Student: What is the starting design, and how does it sit on its target?

Tutor: It is a nanobody against an integrase DNA-binding domain-containing protein from Burkholderiales. All structures and binding effects here are computed predictions, not laboratory measurements.

Student: Here is the target: MYVAVSPAGALSFRYDYRMSGRRETLVIGRYDPDIGAKRGRNPDDLDYGMSLSLTEARLLLARAWRLVEHGESPRATVAANAS

And the starting nanobody, numbered sequentially: QVQLVESGGGLVQPGGSLRLSCAASGFTSDEILMAWFRQAPGKEREGVSWLIVALGLTTYVDSVKDRFTISRHNANNTVYLQMNMLKPEDTAIYYCAAIDLRDYPGDVNKADYWGQGTQVTVSS

A model of the two together, with the target as the first chain:
């Protein structure tokens, strides 16, 4: 789990893991201070790749980590949440 | 009210190590991005490493990855940069910097708070 800096200086939260012998990278989301300032969203409505507060990034990182611990790909879960 | 004070710079031979320290005070939350920047002679100041205090997440520029480690001591608001396998191209003035993430301008290179800098010289 780590943070990345874009050429424009933006922060993104990322998770590197192994799944079935392959290295995968999930972009958890981007940091947005305006989201963290005033509101909590329902954790069940959070998706990977969204603009996130620090608290929301922590929740999604923990969720992705639990999926990998149970042998499930968080990237497959992203496709299922499209509805 | 925010103050950043660097120390630990000096002269070292290629392949050597130094640990820089940044004593930070005056912050009211852990929603802070702490950073190390450097400026070599005749060059623009560039970011080297960043730490999100609240999450303990770090990042580095590629040129220092696996050689430098940014860390924080929980007991005293001090941030460190452990620099190993130093090269002549690492010679620069190193600055501690900080962004209050609640006022984050969208660019980690636009820090609000700066230390005075500490010189690191890697002799060739």
């Amino acid at each position: 789990m780590y943070v990345a800096v874009s050429p424009a200086g933006a922060l993104s939260f990322r998770y590197d893991y192994r799944m079935s012998g392959r290295r995968e990278t999930l972009v958890i989301g981007r940091y947005d201070p305006d989201i963290g300032a005033k509101r909590g969203r329902n954790p069940d409505d959070l998706d990977y790749g969204m603009s996130l507060s620090l608290t929301e990034a922590r929740l999604l990182l923990a969720r992705a980590w639990r999926l990998v611990e149970h042998g499930e790909s968080p990237r497959a879960t992203v496709a299922a949440n499209a509805s | 009210q925010v103050q950043l004070v660097e120390s630990g710079g000096g002269l070292v031979q290629p392949g050597g190590s130094l640990r820089l320290s940044c004593a930070a005070s005056g912050f009211t939350s852990d929603e802070i991005l702490m950073a190390w920047f450097r400026q070599a002679p005749g060059k623009e100041r560039e970011g080297v490493s960043w730490l999100i205090v609240a999450l303990g997440l770090t990042t580095y520029v590629d040129s220092v990855k696996d050689r430098f480690t940014i860390s924080r001591h929980n007991a005293n608001n001090t941030v460190y940069l452990q620099m190993n396998m130093l090269k002549p191209e690492d010679t620069a003035i190193y600055y501690c910097a900080a962004i209050d993430l609640r006022d984050y301008p969208g660019d980690v290179n636009k820090a609000d708070y700066w230390g005075q800098g500490t010189q690191v010289t890697v002799s060739s």

Tutor: Its CDR2 lies against target strand residues V3, V5 and F13, and helix residue R58. CDR3 covers target G9, L11, Y31 and P33, while CDR1 meets target L54. Each candidate mutates the reference, the best nanobody so far.

Student: What do L57R, T59Q and D107N do together?

Tutor: They are predicted to be strongly deleterious, leaving no reliable pose. In CDR2, L57 nestles among target M1, Y2, V3 and F13, and T59 hydrogen-bonds to that V3's backbone. Arginine probably suits this greasy patch poorly, but the effects cannot be separated.

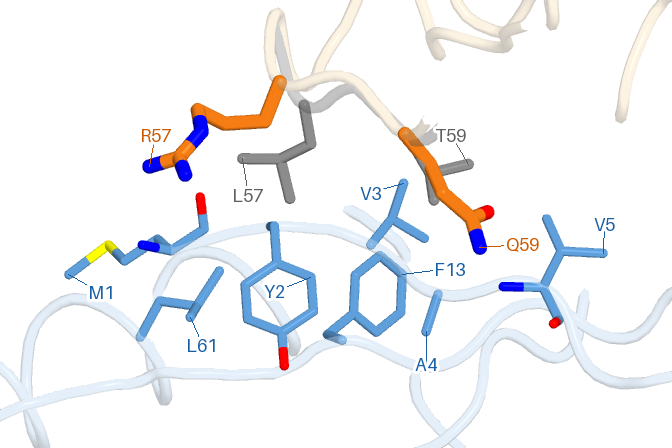
L57R and T59Q overlaid on the reference pose near target V3 and F13, with old side chains gray, new ones orange and target residues blue. Only one of the repeated predictions is pictured each time, with dashes for its possible hydrogen bonds; some don't hold up in repeat predictions, and the text doesn't count them.

Student: What about G106S in CDR3?

Tutor: It underperforms in silico. The glycine only grazes target A8, G9 and A10, and serine yields no dependable pose, so contacts offer no explanation.

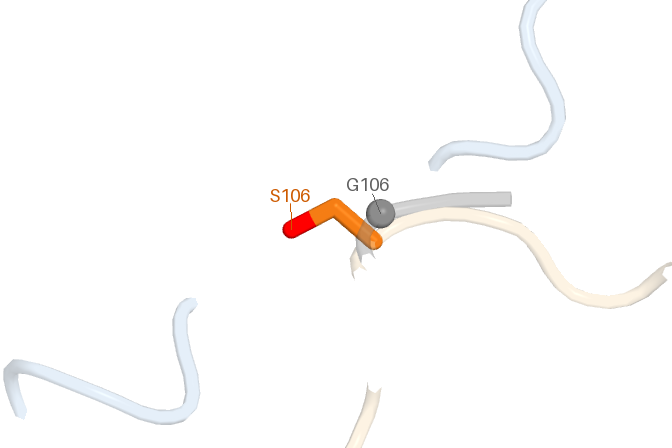
G106S, with no target residue near enough to draw.

Student: And G106L?

Tutor: It is expected to enhance affinity and becomes the reference. Leucine reaches target L11 and Y31, while binder Y104 loses both contacts and its hydrogen bond to the target G9 backbone. Leucine may simply fit that hydrophobic surface better.

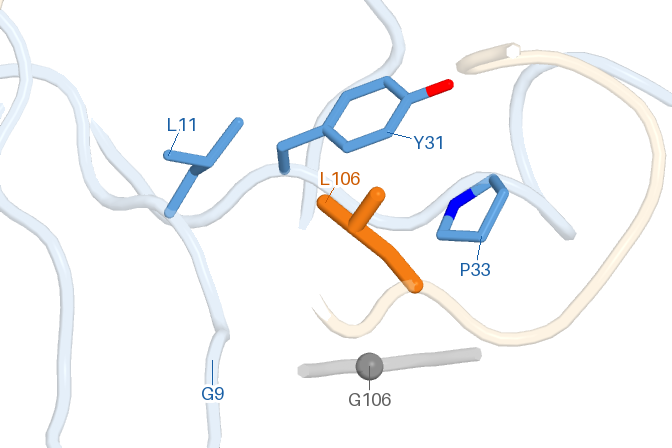
G106L with target G9, L11, Y31 and P33.

Student: How does T58I fare in CDR2?

Tutor: It is predicted to be neutral and is not kept. Threonine pairs backbone to backbone with target V3, whereas isoleucine just brushes target Y2 and V3, at no apparent cost.

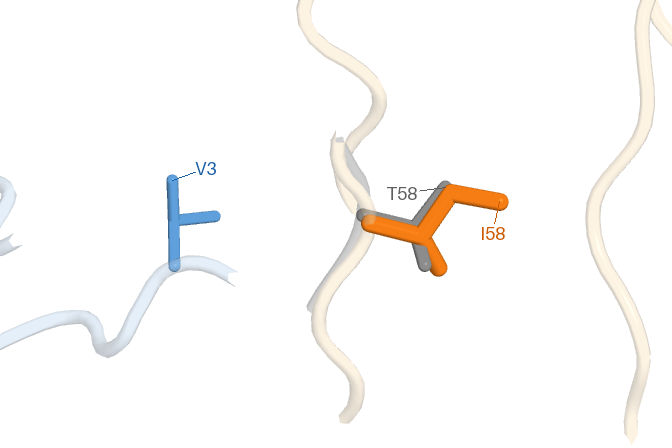
T58I beside target V3.

Student: What happens with E31S in CDR1?

Tutor: It is computed to be very unfavorable. The glutamate rests against target L54, and with serine the complex cannot be placed reliably. Perhaps serine is too short to supply that contact.

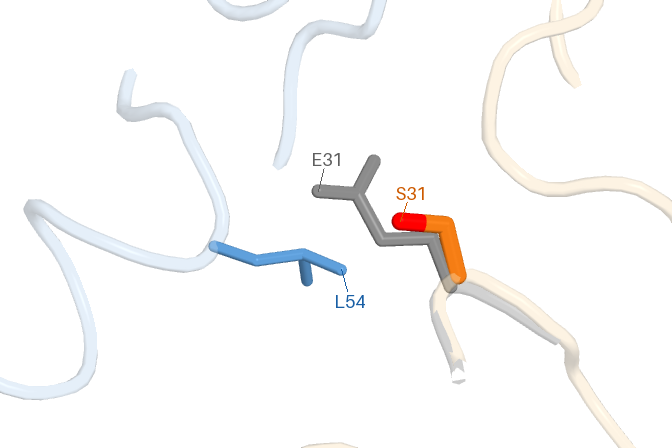
E31S overlaid on the reference pose beside target L54.

Student: What about I52E, T59G and L106V?

Tutor: This candidate is expected to reduce affinity. Positions 52 and 59 loosen their hold on target V3, losing the hydrogen bond from 59, and valine falls short of target L11 and Y31. Binder L33 and L101 gain contact with that L11 as binder V108 loses it, apparently without making up the difference.

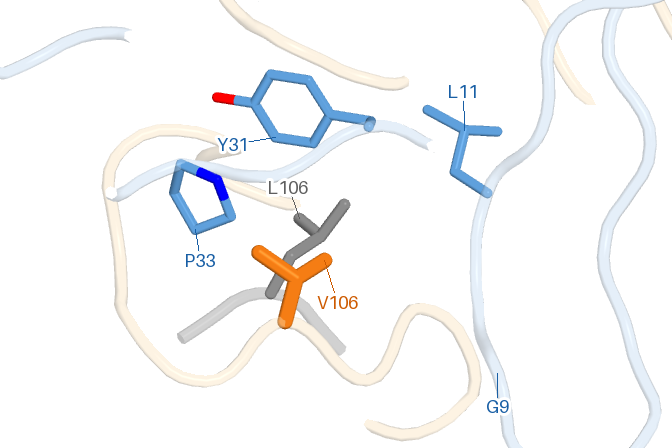
L106V with target G9, L11, Y31 and P33.

Student: And R102Y in CDR3?

Tutor: It underperforms badly in silico, with no trustworthy pose. The arginine only skims target Y31 and P33, so its contacts do not explain the loss.

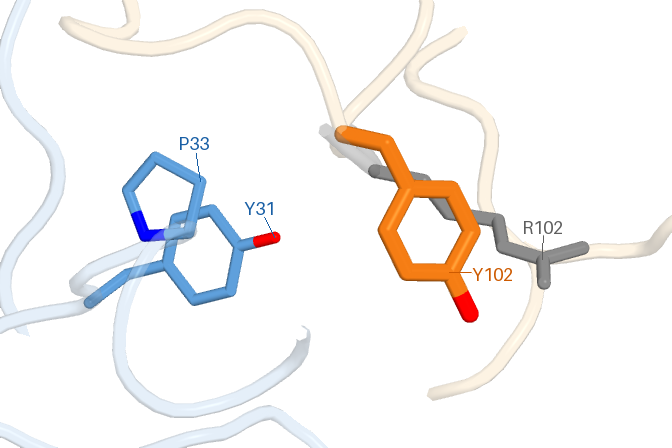
R102Y overlaid on the reference pose near target Y31 and P33.

Student: How do L57P, D107A and N109G combine?

Tutor: They are predicted to be very harmful, and the pose becomes uncertain. Proline replaces the leucine lying against target V3 and F13 and may distort CDR2. However, the other two mutations, near target G9, could also contribute.

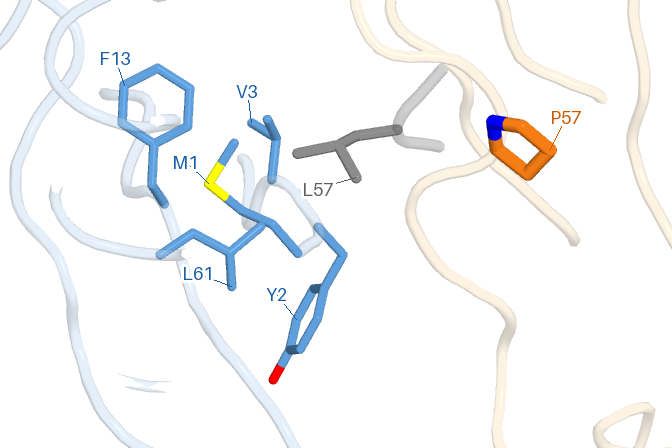
L57P with target M1, Y2, V3 and F13.

Student: What does T59S do?

Tutor: It is predicted to be beneficial and joins G106L in the reference. Serine drops a methyl group but retains the contact with target V3 and the hydrogen bond to its backbone. Binder N109 gains a hydrogen bond to the target P7 backbone, so the benefit may be indirect.

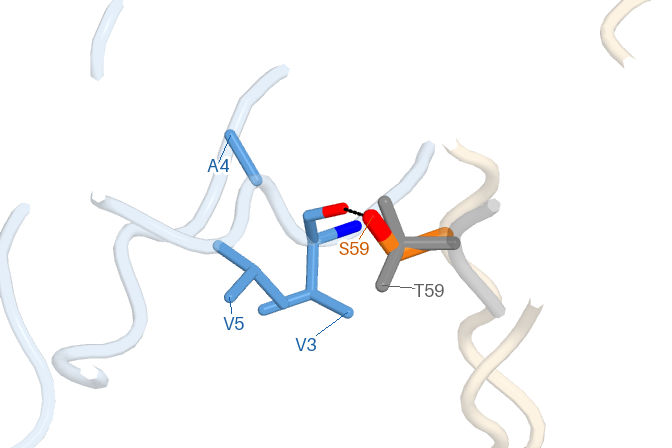
T59S with target V3, A4 and V5.

Student: What about L33Y, A54P and S59G?

Tutor: They are computed to be highly unfavorable, with no convincing pose. Binder L33 in CDR1 lightly contacts target L11, and binder A54 hydrogen-bonds through its backbone to target R58. Proline restricts that backbone, and glycine removes the hydroxyl facing target V3. Any of the three mutations could be responsible.

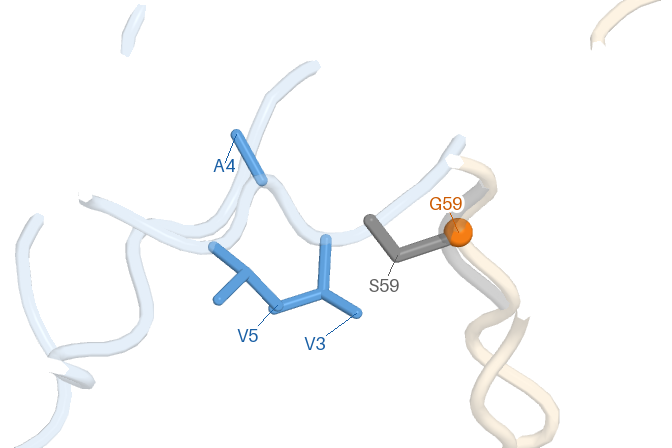
S59G overlaid on the reference pose near target V3, A4 and V5.

Student: And L55E in CDR2?

Tutor: It is expected to reduce affinity sharply. Leucine lies against target F13 and R58, and glutamate gives no credible pose. Although a salt bridge to that arginine sounds attractive, the spot seems to need nonpolar contact.

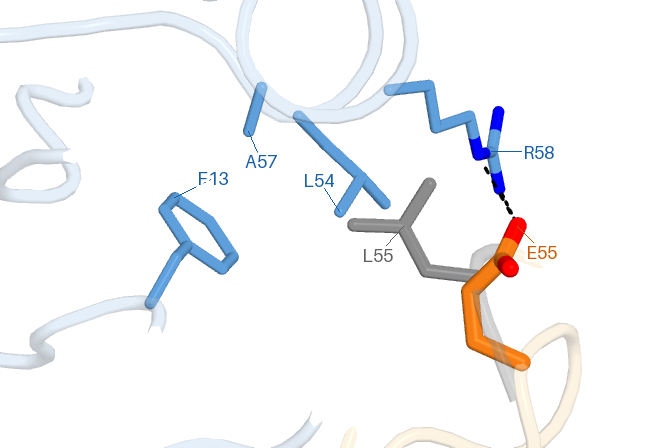
L55E with target F13, L54, A57 and R58.

Student: How does T58V fare?

Tutor: It is predicted to be harmless, and the reference stays. The backbone pairing with target V3 persists, and binder L106 picks up target P33. As with isoleucine, the threonine hydroxyl appears dispensable.

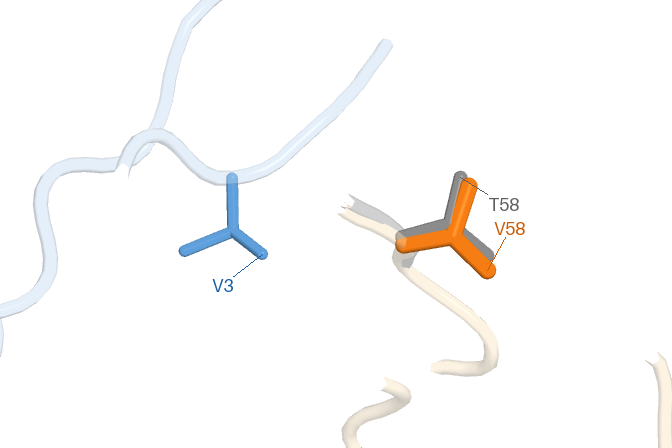
T58V beside target V3.

Student: What about I52N, T58I and R102Y?

Tutor: The combination is predicted to be severely deleterious and cannot be positioned with confidence. Asparagine puts a polar group where isoleucine meets target V3, but R102Y alone already underperforms badly, so I52N cannot be singled out.

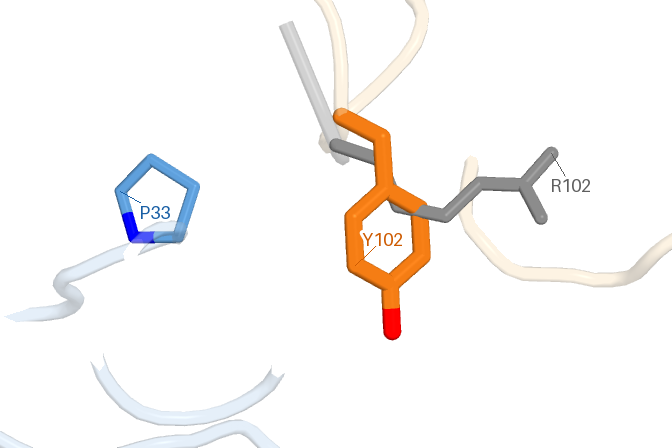
R102Y overlaid on the reference pose near target P33.

Student: And D107L in CDR3?

Tutor: It is computed to be strongly unfavorable. Both side chains merely skirt target A8 and G9, but their neighbors change. Binder V108 gains target P7 yet loses its backbone pairing with target G9. Binder L106 leaves target Y31, and binder Y104 leaves target D34. This suggests that position 107 helps shape the loop.

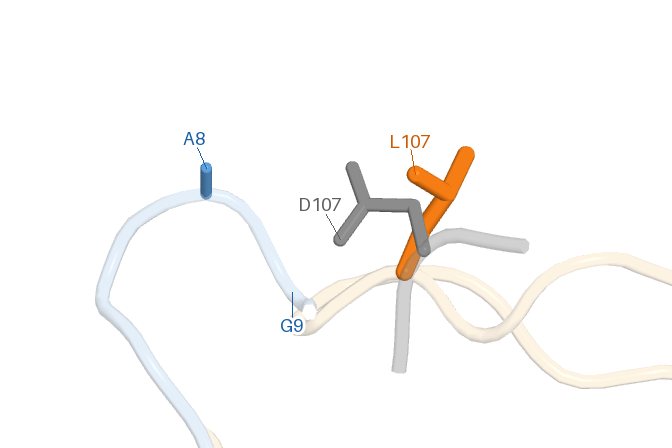
D107L beside target A8 and G9.

Student: What do Y104T, D107N and N109Y do?

Tutor: Together they outperform the reference in silico, and all three carry forward. Position 104 trades target D34 for P33, while N107 stays peripheral. Y109 hydrogen-bonds to the target backbone at S6 instead of P7, and lies against target P7 and G9. That added packing may help, though the credit belongs to the set.

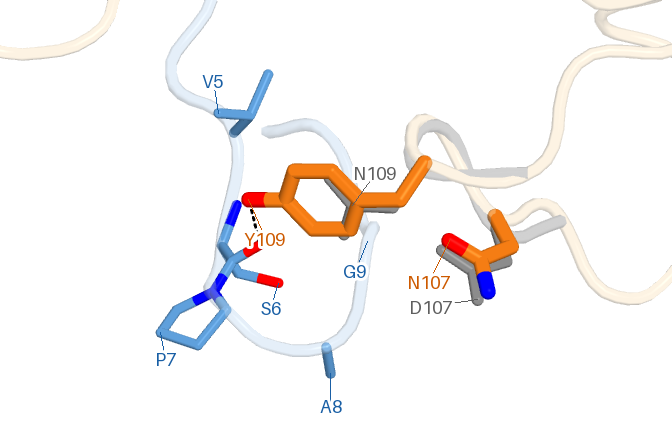
N109Y and D107N with target S6, P7, A8 and G9.

Student: What about I52L, S59R and L106V?

Tutor: They are expected to reduce affinity greatly. Binder L52 adds target L54. Arginine reaches target V5 but forfeits the hydrogen bond to target V3, and valine swaps target L11 and Y31 for P33. Binder W50, L57 and L101 also lose target V5, F13 and L54, respectively, suggesting a poorer overall fit.

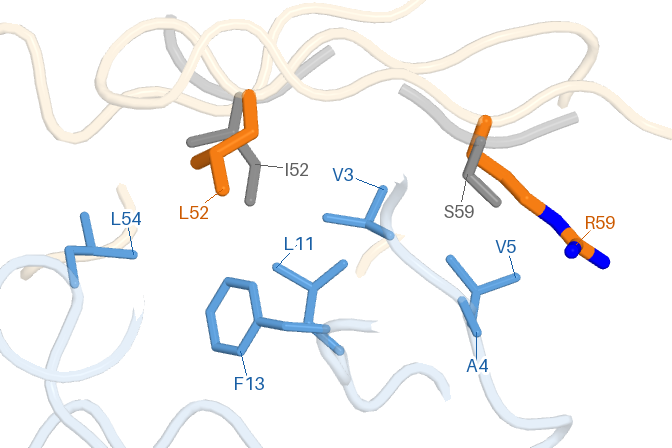
S59R and I52L with target V3, V5, F13 and L54.

Student: And L55I, L101P and L106F?

Tutor: They are predicted to be very harmful. Isoleucine trades target F13 for L54. Proline loses target L54 and the backbone hydrogen bond to target Y31. Phenylalanine keeps target L11 and Y31 and, like the proline, reaches target P33, which binder T104 leaves. Gains elsewhere, including a hydrogen bond from binder N107 to the target A8 backbone, apparently do not compensate.

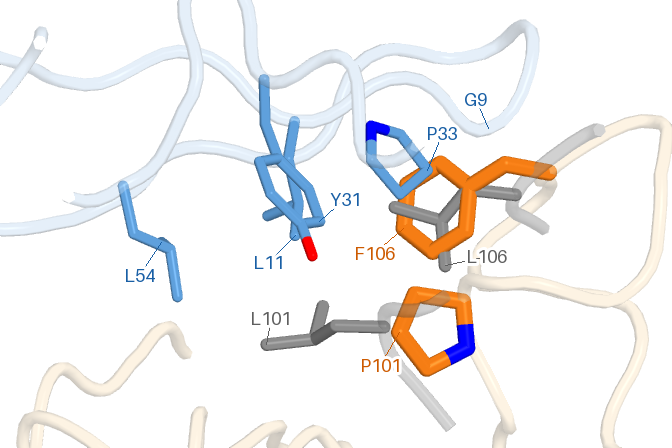
L106F and L101P with target L11, Y31, P33 and L54.

Student: Which design is best overall?

Tutor: The one carrying T59S, Y104T, G106L, D107N and N109Y. It far outperforms the start in silico, with a confidently modelled interface.

Its sequence is: QVQLVESGGGLVQPGGSLRLSCAASGFTSDEILMAWFRQAPGKEREGVSWLIVALGLTSYVDSVKDRFTISRHNANNTVYLQMNMLKPEDTAIYYCAAIDLRDTPLNVYKADYWGQGTQVTVSS

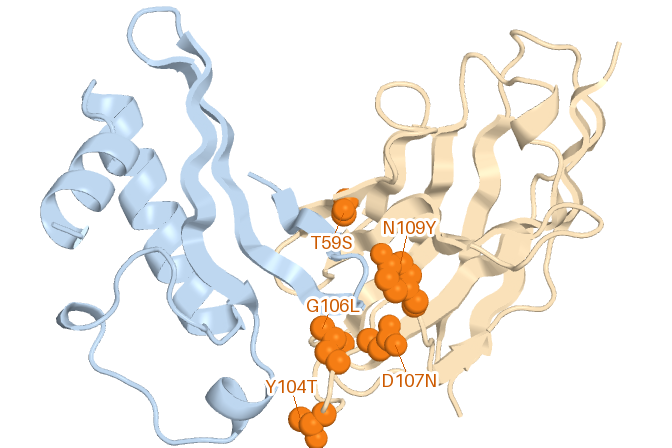
The final complex, with the target pale blue, the binder pale orange and side chains that differ from the start as orange spheres.

Student: What does this target want from a binder?

Tutor: The predictions favor nonpolar packing anchored by hydrogen bonds to the target's backbone. In CDR2, that means W50, I52, L55 and L57 covering target V3, V5 and F13, with a small hydroxyl side chain at 59, preferably serine. Position 58 tolerates threonine, valine or isoleucine.

In CDR3, they favor leucine at 106 against target L11 and Y31, with binder L101 also holding that Y31 and binder V108 paired with target G9. The binder's T104, N107 and Y109 are favored as a group.

They favor keeping binder E31 and R102, and avoiding glutamate at 55, serine at 106 and leucine at 107. Prolines at 54, 57 or 101 and valine at 106 also warrant caution, though those appear only in combinations.